Design review of a minibinder against a bacterial ester cyclase

A tryptophan in a loop of the target, flanked by a leucine and an arginine, is the most distinctive feature of this site. The target is an ester cyclase from Sphingobacterium sp. 18053, and the sequence shown may be one domain of it. The binder is a 66-residue minibinder. Structures and outcomes alike are computed: every effect reported here rests on how a structure prediction model scored the interface, and nothing was measured.

Target sequence: MKSNKNIVTDFVNEIWNEKKITNIQRYLTDEFVDHSLPTGMPKNWEGTQKWIMATSVSFQHLTVIEDIISEGDKVFMRISMKLRHTGLWRNYQPTGTEVTTEGYRLFRISNGQITEHWATIDGSKIETAILGSEHRCKV

Starting binder sequence: MSSSFSSEEYERMAKSVKTKLRERRKEFPDVSLEELLEVIKEVYNMYYNDIDESIFDEVLEEVKAE

Co-folded model of the target and the binder:
Amino acid sequence: MKSNKNIVTDFVNEIWNEKKITNIQRYLTDEFVDHSLPTGMPKNWEGTQKWIMATSVSFQHLTVIEDIISEGDKVFMRISMKLRHTGLWRNYQPTGTEVTTEGYRLFRISNGQITEHWATIDGSKIETAILGSEHRCKV
Amino acid sequence: MSSSFSSEEYERMAKSVKTKLRERRKEFPDVSLEELLEVIKEVYNMYYNDIDESIFDEVLEEVKAE
Repeated sequence: MKSNKNIVTDFVNEIWNEKKITNIQRYLTDEFVDHSLPTGMPKNWEGTQKWIMATSVSFQHLTVIEDIISEGDKVFMRISMKLRHTGLWRNYQPTGTEVTTEGYRLFRISNGQITEHWATIDGSKIETAILGSEHRCKV
Repeated sequence: MSSSFSSEEYERMAKSVKTKLRERRKEFPDVSLEELLEVIKEVYNMYYNDIDESIFDEVLEEVKAE
């Protein structure tokens, strides 16, 4: 029997890092809700799948789990994302800039599957790194 | 409407989209080219206004022929 920590760790490794995206429903229920997706996207497992692929349009990316805490039906992780800016992101054409940004993910788990997700990822740190590489400085 | 880009800008964007579609095909081999292109289009439409849709149709036809 997998622990809740192992379920979310395996989700991150198989889906985000190894990009075995068509296996996403091994981890996410039919009623899964992703509270972290942009306005206008479906907040369901299809939306999450699309968002992971969209991240790959903009970046080569690797998620490192830095801390993981489980209590009850919740698992919380602090992450780093190692990024290389390889595609269009916001108003920036690819710069090749490498940056490690930080973030947090919260998961709710029921019966061995993930039912909800919340997240915050530090986009400001990415933007600052890209602007530094393009020599755009405010005086 | 379809010519809001110069000929040079059109070709540059088509090349960019084509490169991205080929990369995504390698990265997500079990996802259809049509779905991968839709993801690319959504990312580009977040940040550009008035993209000529013919860019995406043209790129899809070309990459499918490979």

The tryptophan is target Trp89. In the starting model, binder Tyr47 lay against it and its neighbors Leu88 and Arg90, while binder Tyr44 and Tyr48 also reached Leu88. The rest of the site was a target helix running from Gln49 to Ser58, plus loop residues around Lys19 to Thr22. The binder covered these with its helix 1, the loop that follows, and helix 2. Each step below made one change to the current lead, which at first was the starting design.

For the p.Glu35Leu variant, the interface with the target was predicted to bind no differently from the starting design's. Position 35 is on the binder's helix 2, where the glutamate only grazed target Gln49 and Met53. Leucine made fuller contact with Lys50 and Met53, and binder Glu38 gained a salt bridge with Lys50. Binder Glu42, however, lost its packing on that same lysine, so the gains may have been offset. The starting design stayed the lead.

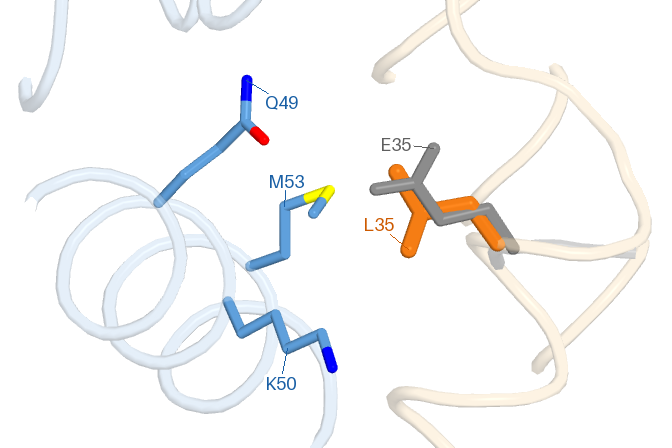
Close-up of p.Glu35Leu, with the old side chain gray, the new one orange, and target residues Gln49, Lys50 and Met53 blue. Only one of the repeated predictions is pictured each time, with dashes for its possible hydrogen bonds; the text counts only contacts that most of the models share.

Here's my read on p.Phe28Tyr: probably a gain in affinity, on the model's evidence. Position 28 is in the binder loop after helix 1, where phenylalanine sat against target Lys19, Ile21, Met53 and Ser56. Tyrosine kept all four contacts and added a hydrogen bond to Ser56. Binder Glu27 lost its own hydrogen bond to Ser56, and Val31 lost its contact with Met53. The likely reason for the gain is that tyrosine keeps the aromatic ring and adds a polar group beside a polar serine. The change was carried forward, making the Tyr28 design the current lead.

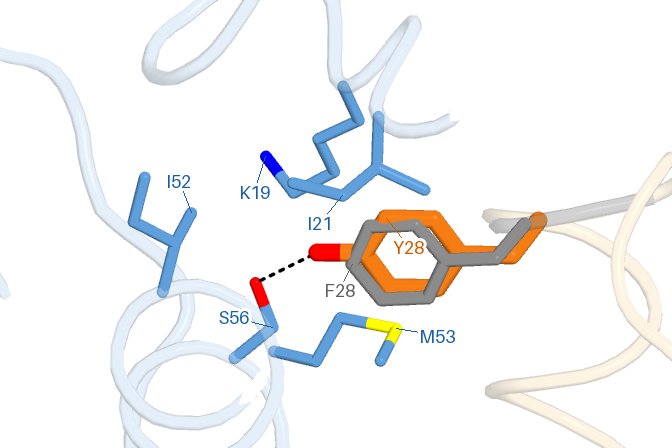
Close-up of p.Phe28Tyr, with target residues Lys19, Ile21, Ile52, Met53 and Ser56.

With p.Glu23Lys, the binder appeared in the model to bind the target less tightly than the current lead. Position 23 is on helix 1, and neither the glutamate nor the lysine made a steady contact with the target. The differences were nearby: binder Lys20 lost its hydrogen bonds to the backbone of target Val57 and Thr86, and Arg24 lost its packing on Ser56, while Val31 regained Met53. Reversing a charge close to Lys20 may have disturbed that lysine, but this is an indirect explanation. The change was dropped.

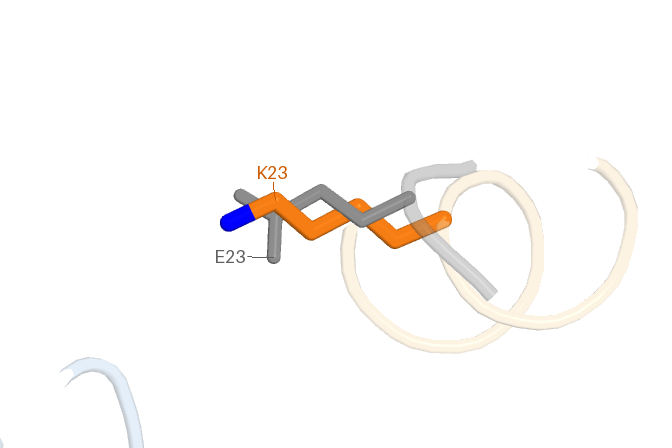
Close-up of p.Glu23Lys, where no target residue is close enough to be drawn.

For the p.Val43Ala variant, the interface with the target was predicted to bind far worse. Position 43 is on helix 2, where valine packed against target Ala54 and Val57. The smaller alanine kept Val57 but lost Ala54, and binder Tyr28 lost its packing on Ser56. A new hydrogen bond from binder Arg24 to the backbone of Met53 did not make up for this. The probable cause is lost nonpolar bulk between the two helices. The lead was unchanged.

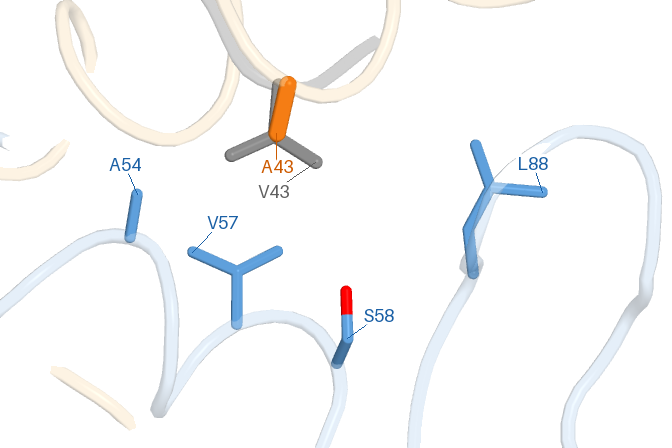
Close-up of p.Val43Ala, with target residues Ala54, Val57, Ser58 and Leu88.

Here's my read on p.Arg24Leu: probably a gain in affinity, again as a prediction. Position 24 is on helix 1, where arginine packed on target Ser56 and Val57 and hydrogen-bonded to the backbone of Ser56. Leucine kept only the packing on Ser56. Elsewhere, binder Lys20 gained a hydrogen bond to Thr86 and Val31 regained Met53. The direct contacts alone would not have suggested a gain; one possibility is that an uncharged side chain is cheaper to bury here. The change was kept, so the current lead now carried p.Phe28Tyr + p.Arg24Leu.

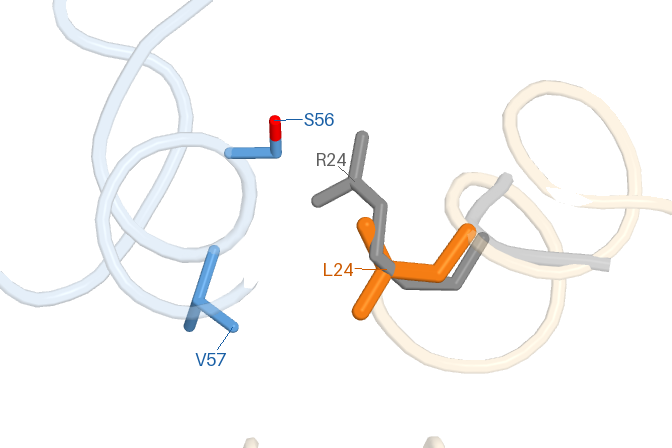
Close-up of p.Arg24Leu, with target residues Ser56 and Val57.

With p.Glu27Leu, the binder appeared to bind the target just as tightly as the lead, according to the model. Position 27 is at the end of helix 1, where glutamate rested against target Lys19. Leucine only skimmed Lys19 and Ser56, and two helix 2 contacts also went: binder Ile40 with Val57 and Glu42 with Lys50. That these losses cost nothing visible suggests the contact with Lys19 carried little weight. The lead stood.

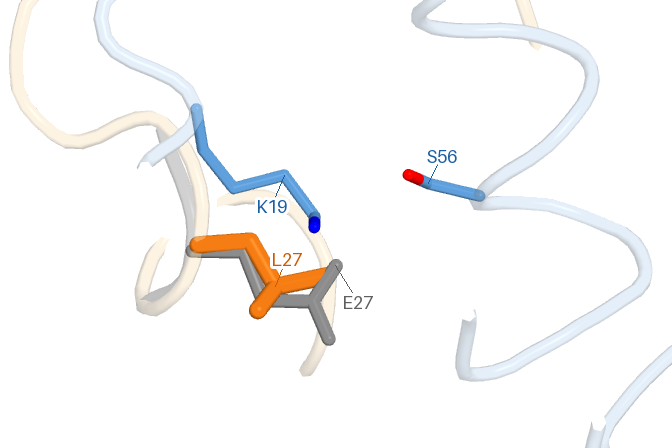
Close-up of p.Glu27Leu, with target residues Lys19 and Ser56.

For the p.Glu35Leu variant, now made on the newer lead, the interface with the target was predicted to bind no differently. The leucine packed on target Met53, which glutamate had only grazed, and binder Glu38 again gained a salt bridge with Lys50. Against that, Ile40 lost Val57 and Glu42 lost its packing on Lys50. As before, gains and losses may have balanced. The change was not kept.

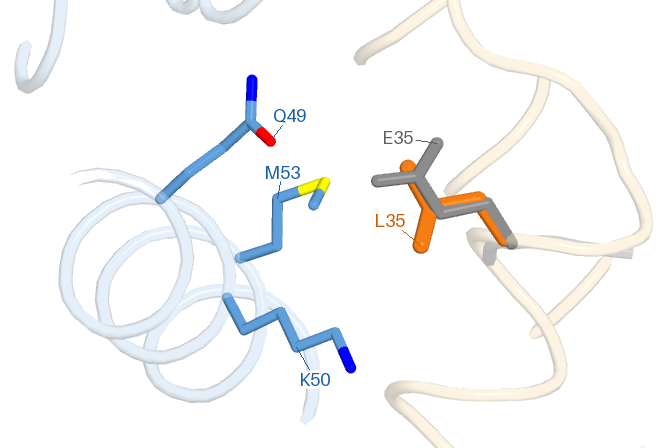
Close-up of p.Glu35Leu on the newer lead, with target residues Gln49, Lys50 and Met53.

Here's my read on p.Glu27Lys: probably no real difference in affinity, as far as the model shows. The new lysine still lay against target Lys19, although the two carry the same charge. Binder Lys20 lost its hydrogen bond to Thr86, and Ile40 lost Val57. One would expect like charges to be unfavorable, so the flat result suggests that charge matters little at this spot. Glu27 stayed in the lead.

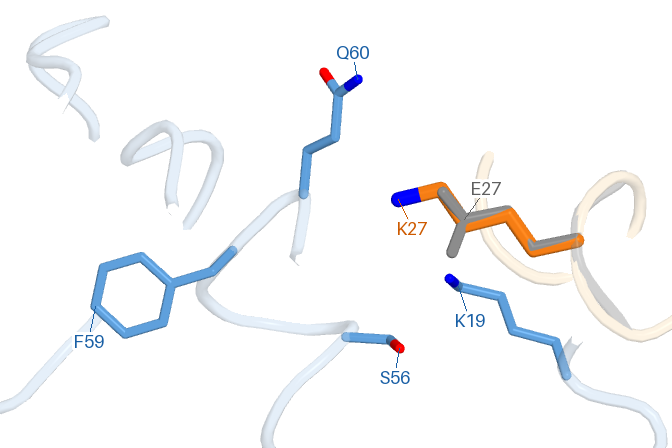
Close-up of p.Glu27Lys, with target residues Lys19, Ser56, Phe59 and Gln60.

With p.Leu24Val, the binder appeared in the model to bind the target just as tightly. At this helix 1 position, leucine packed on target Ser56, whereas valine packed on Val57 instead. Both are nonpolar and similar in size, which probably explains why one contact could stand in for the other. The lead kept Leu24.

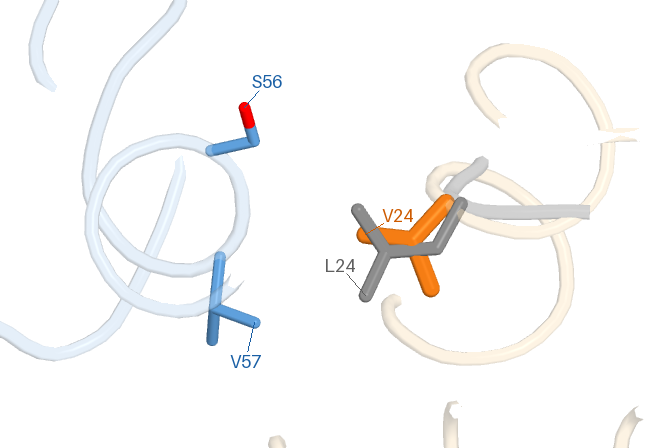
Close-up of p.Leu24Val, with target residues Ser56 and Val57.

For the p.Glu35Arg variant, the interface with the target was predicted to bind no differently. The arginine touched Gln49, Lys50 and Met53 only lightly, much as the glutamate had touched Gln49 and Met53. Binder Met46, farther along helix 2, lost its packing on target Trp51. Swapping a negative charge for a positive one had no visible effect, probably because the side chain was never firmly engaged. The lead was unchanged.

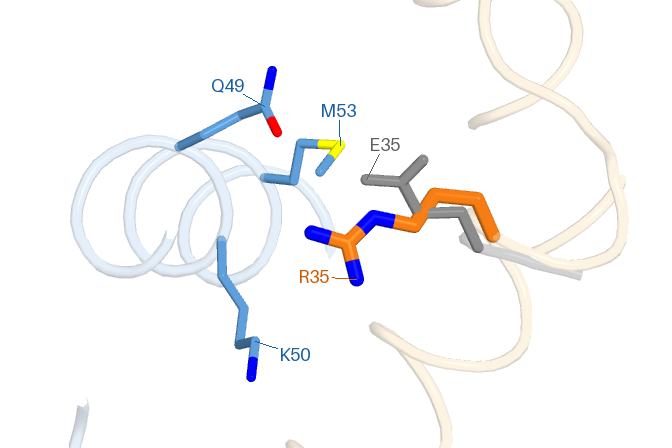
Close-up of p.Glu35Arg, with target residues Gln49, Lys50 and Met53.

Here's my read on p.Asp30Ala: probably no real difference in the predicted affinity. Position 30 is in the binder loop after helix 1, at the edge of the site. Aspartate had only a slight contact with target Thr22, and so did alanine. With so little contact either way, there was probably little to lose. Asp30 was retained.

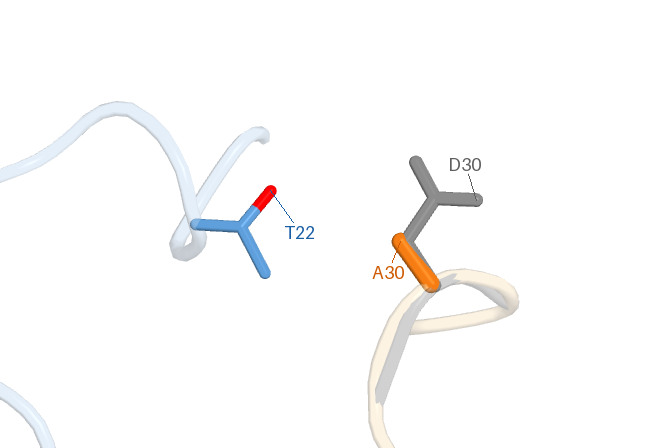
Close-up of p.Asp30Ala, with target residue Thr22.

With p.Lys20Leu, the binder appeared to bind the target less tightly in the model. In the lead, this helix 1 lysine packed on target Val57 and hydrogen-bonded to the backbone of Val57 and Thr86 and to the Thr86 side chain. Leucine kept the packing on Val57 but lost every hydrogen bond. The likely reason is that leucine's side chain cannot form hydrogen bonds. Lys20 remained.

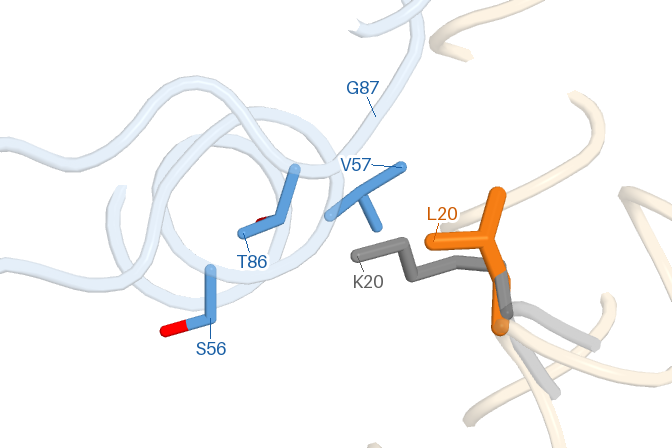
Close-up of p.Lys20Leu, with target residues Ser56, Val57, Thr86 and Gly87.

For the p.Glu42Gln variant, the interface with the target was predicted to bind no differently. On helix 2, glutamate packed on target Lys50 and formed a salt bridge with it. Glutamine, which has no charge, made only light contact with Met41 and Lys50, and binder Ile40 lost Val57. The salt bridge therefore seems to have added little, perhaps because it lies where water can reach it. The lead did not change.

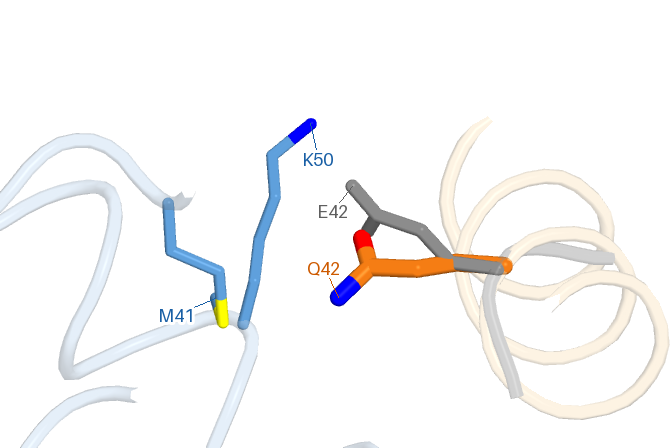
Close-up of p.Glu42Gln, with target residues Met41 and Lys50.

Here's my read on p.Glu42Leu: probably no real difference in affinity, by the same computed measure. Leucine gave up Lys50 altogether and packed on target Met41, a nonpolar partner that suits it. Ile40 again lost Val57. The new nonpolar contact may have made up for the lost charge pair. Glu42 stayed.

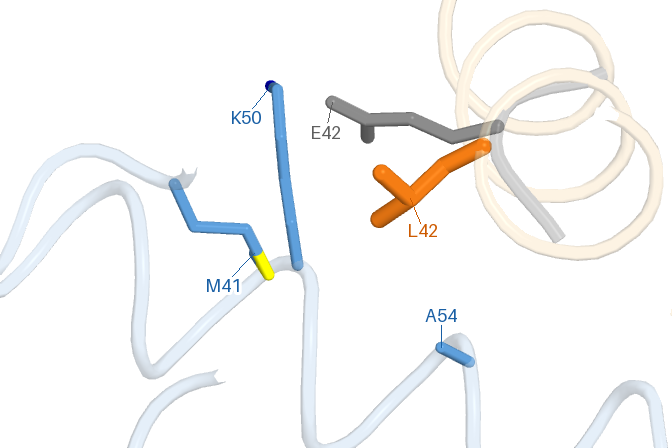
Close-up of p.Glu42Leu, with target residues Met41, Lys50 and Ala54.

With p.Tyr28Arg, the binder appeared in the model to bind the target far less tightly. The lead's tyrosine touched Lys19, Ile21, Met53 and Ser56 and hydrogen-bonded to Ser56. Arginine kept Lys19 and the hydrogen bond but lost its packing on the other three. Binder Lys20 exchanged its hydrogen bond to the Thr86 backbone for one to the Ser56 backbone. Losing the aromatic ring from a partly nonpolar pocket is the probable cause, since the hydrogen bond alone did not rescue the variant. Tyr28 was kept.

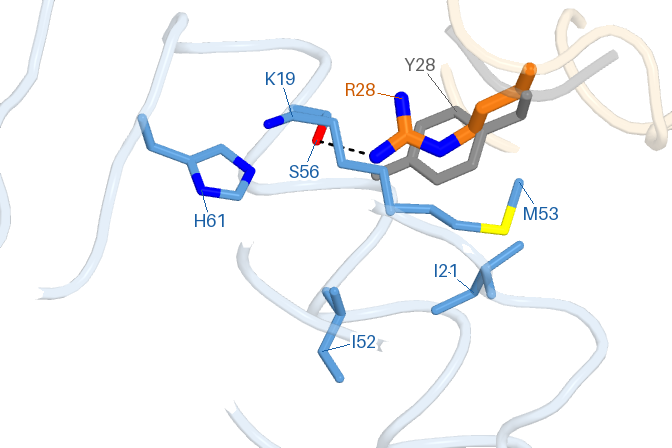
Close-up of p.Tyr28Arg, with target residues Lys19, Ile21, Ile52, Met53, Ser56 and His61.

For the p.Glu27Ala variant, the interface with the target was predicted to bind no differently. Alanine, with almost no side chain, hardly reached target Lys19, and Ile40 lost Val57. Removing most of the side chain without visible cost suggests that it was contributing little. The lead was unchanged.

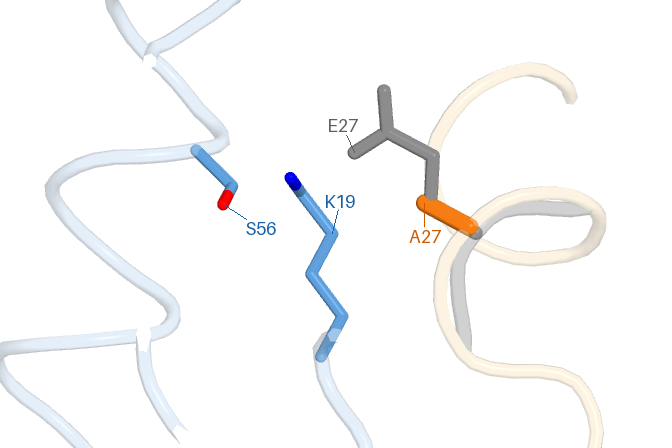
Close-up of p.Glu27Ala, with target residues Lys19 and Ser56.

Here's my read on p.Glu27Thr: probably no real difference in predicted affinity. Threonine, small and uncharged, still packed on Lys19, while Ile40 lost Val57. This fits a position that tolerates many kinds of side chain. Glu27 was retained.

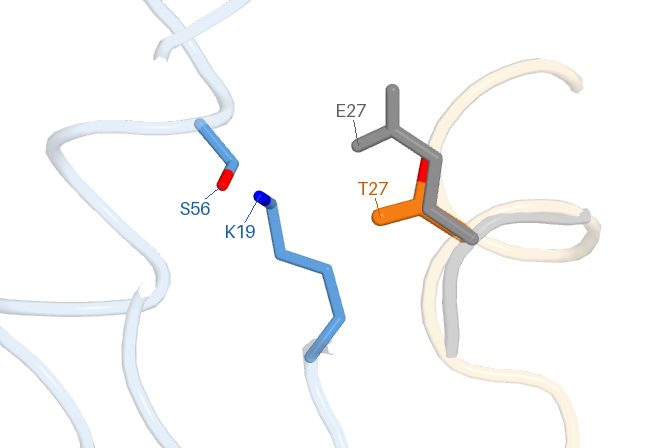
Close-up of p.Glu27Thr, with target residues Lys19 and Ser56.

The overall best was therefore the design carrying p.Phe28Tyr + p.Arg24Leu, predicted to bind far better than the starting design, with a confidently modelled interface.

Final binder sequence: MSSSFSSEEYERMAKSVKTKLRELRKEYPDVSLEELLEVIKEVYNMYYNDIDESIFDEVLEEVKAE

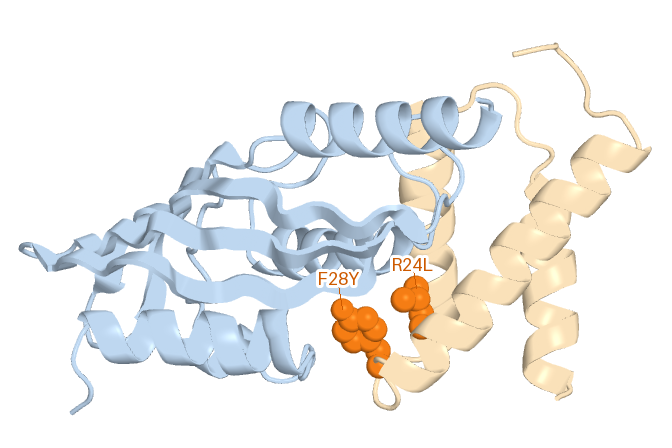
The whole final complex, with the target pale blue, the binder pale orange, and the side chains that differ from the start as orange spheres.

For this target, the predictions favor a binder that keeps an aromatic residue at position 28, best as tyrosine, against target Lys19, Ile21, Met53 and Ser56; arginine there was strongly disfavored. They favor valine over alanine at 43, to fill the space by Ala54 and Val57, and a lysine at 20 that can hydrogen-bond around Val57 and Thr86. At 24 they favor a nonpolar side chain, with leucine and valine equivalent, over arginine. Lysine at 23 is best avoided, though the contacts only hint at why.

Positions 27, 35 and 42 tolerated every change tried, and 30 tolerated alanine, so the predictions offer little reason to prize charge pairs with Lys19 or Lys50. The tyrosines at 44, 47 and 48, which cover Leu88, Trp89 and Arg90 and reach Gln93, were never varied. Their contacts persist in the final model, so keeping them is sensible, but their importance remains untested even by computation.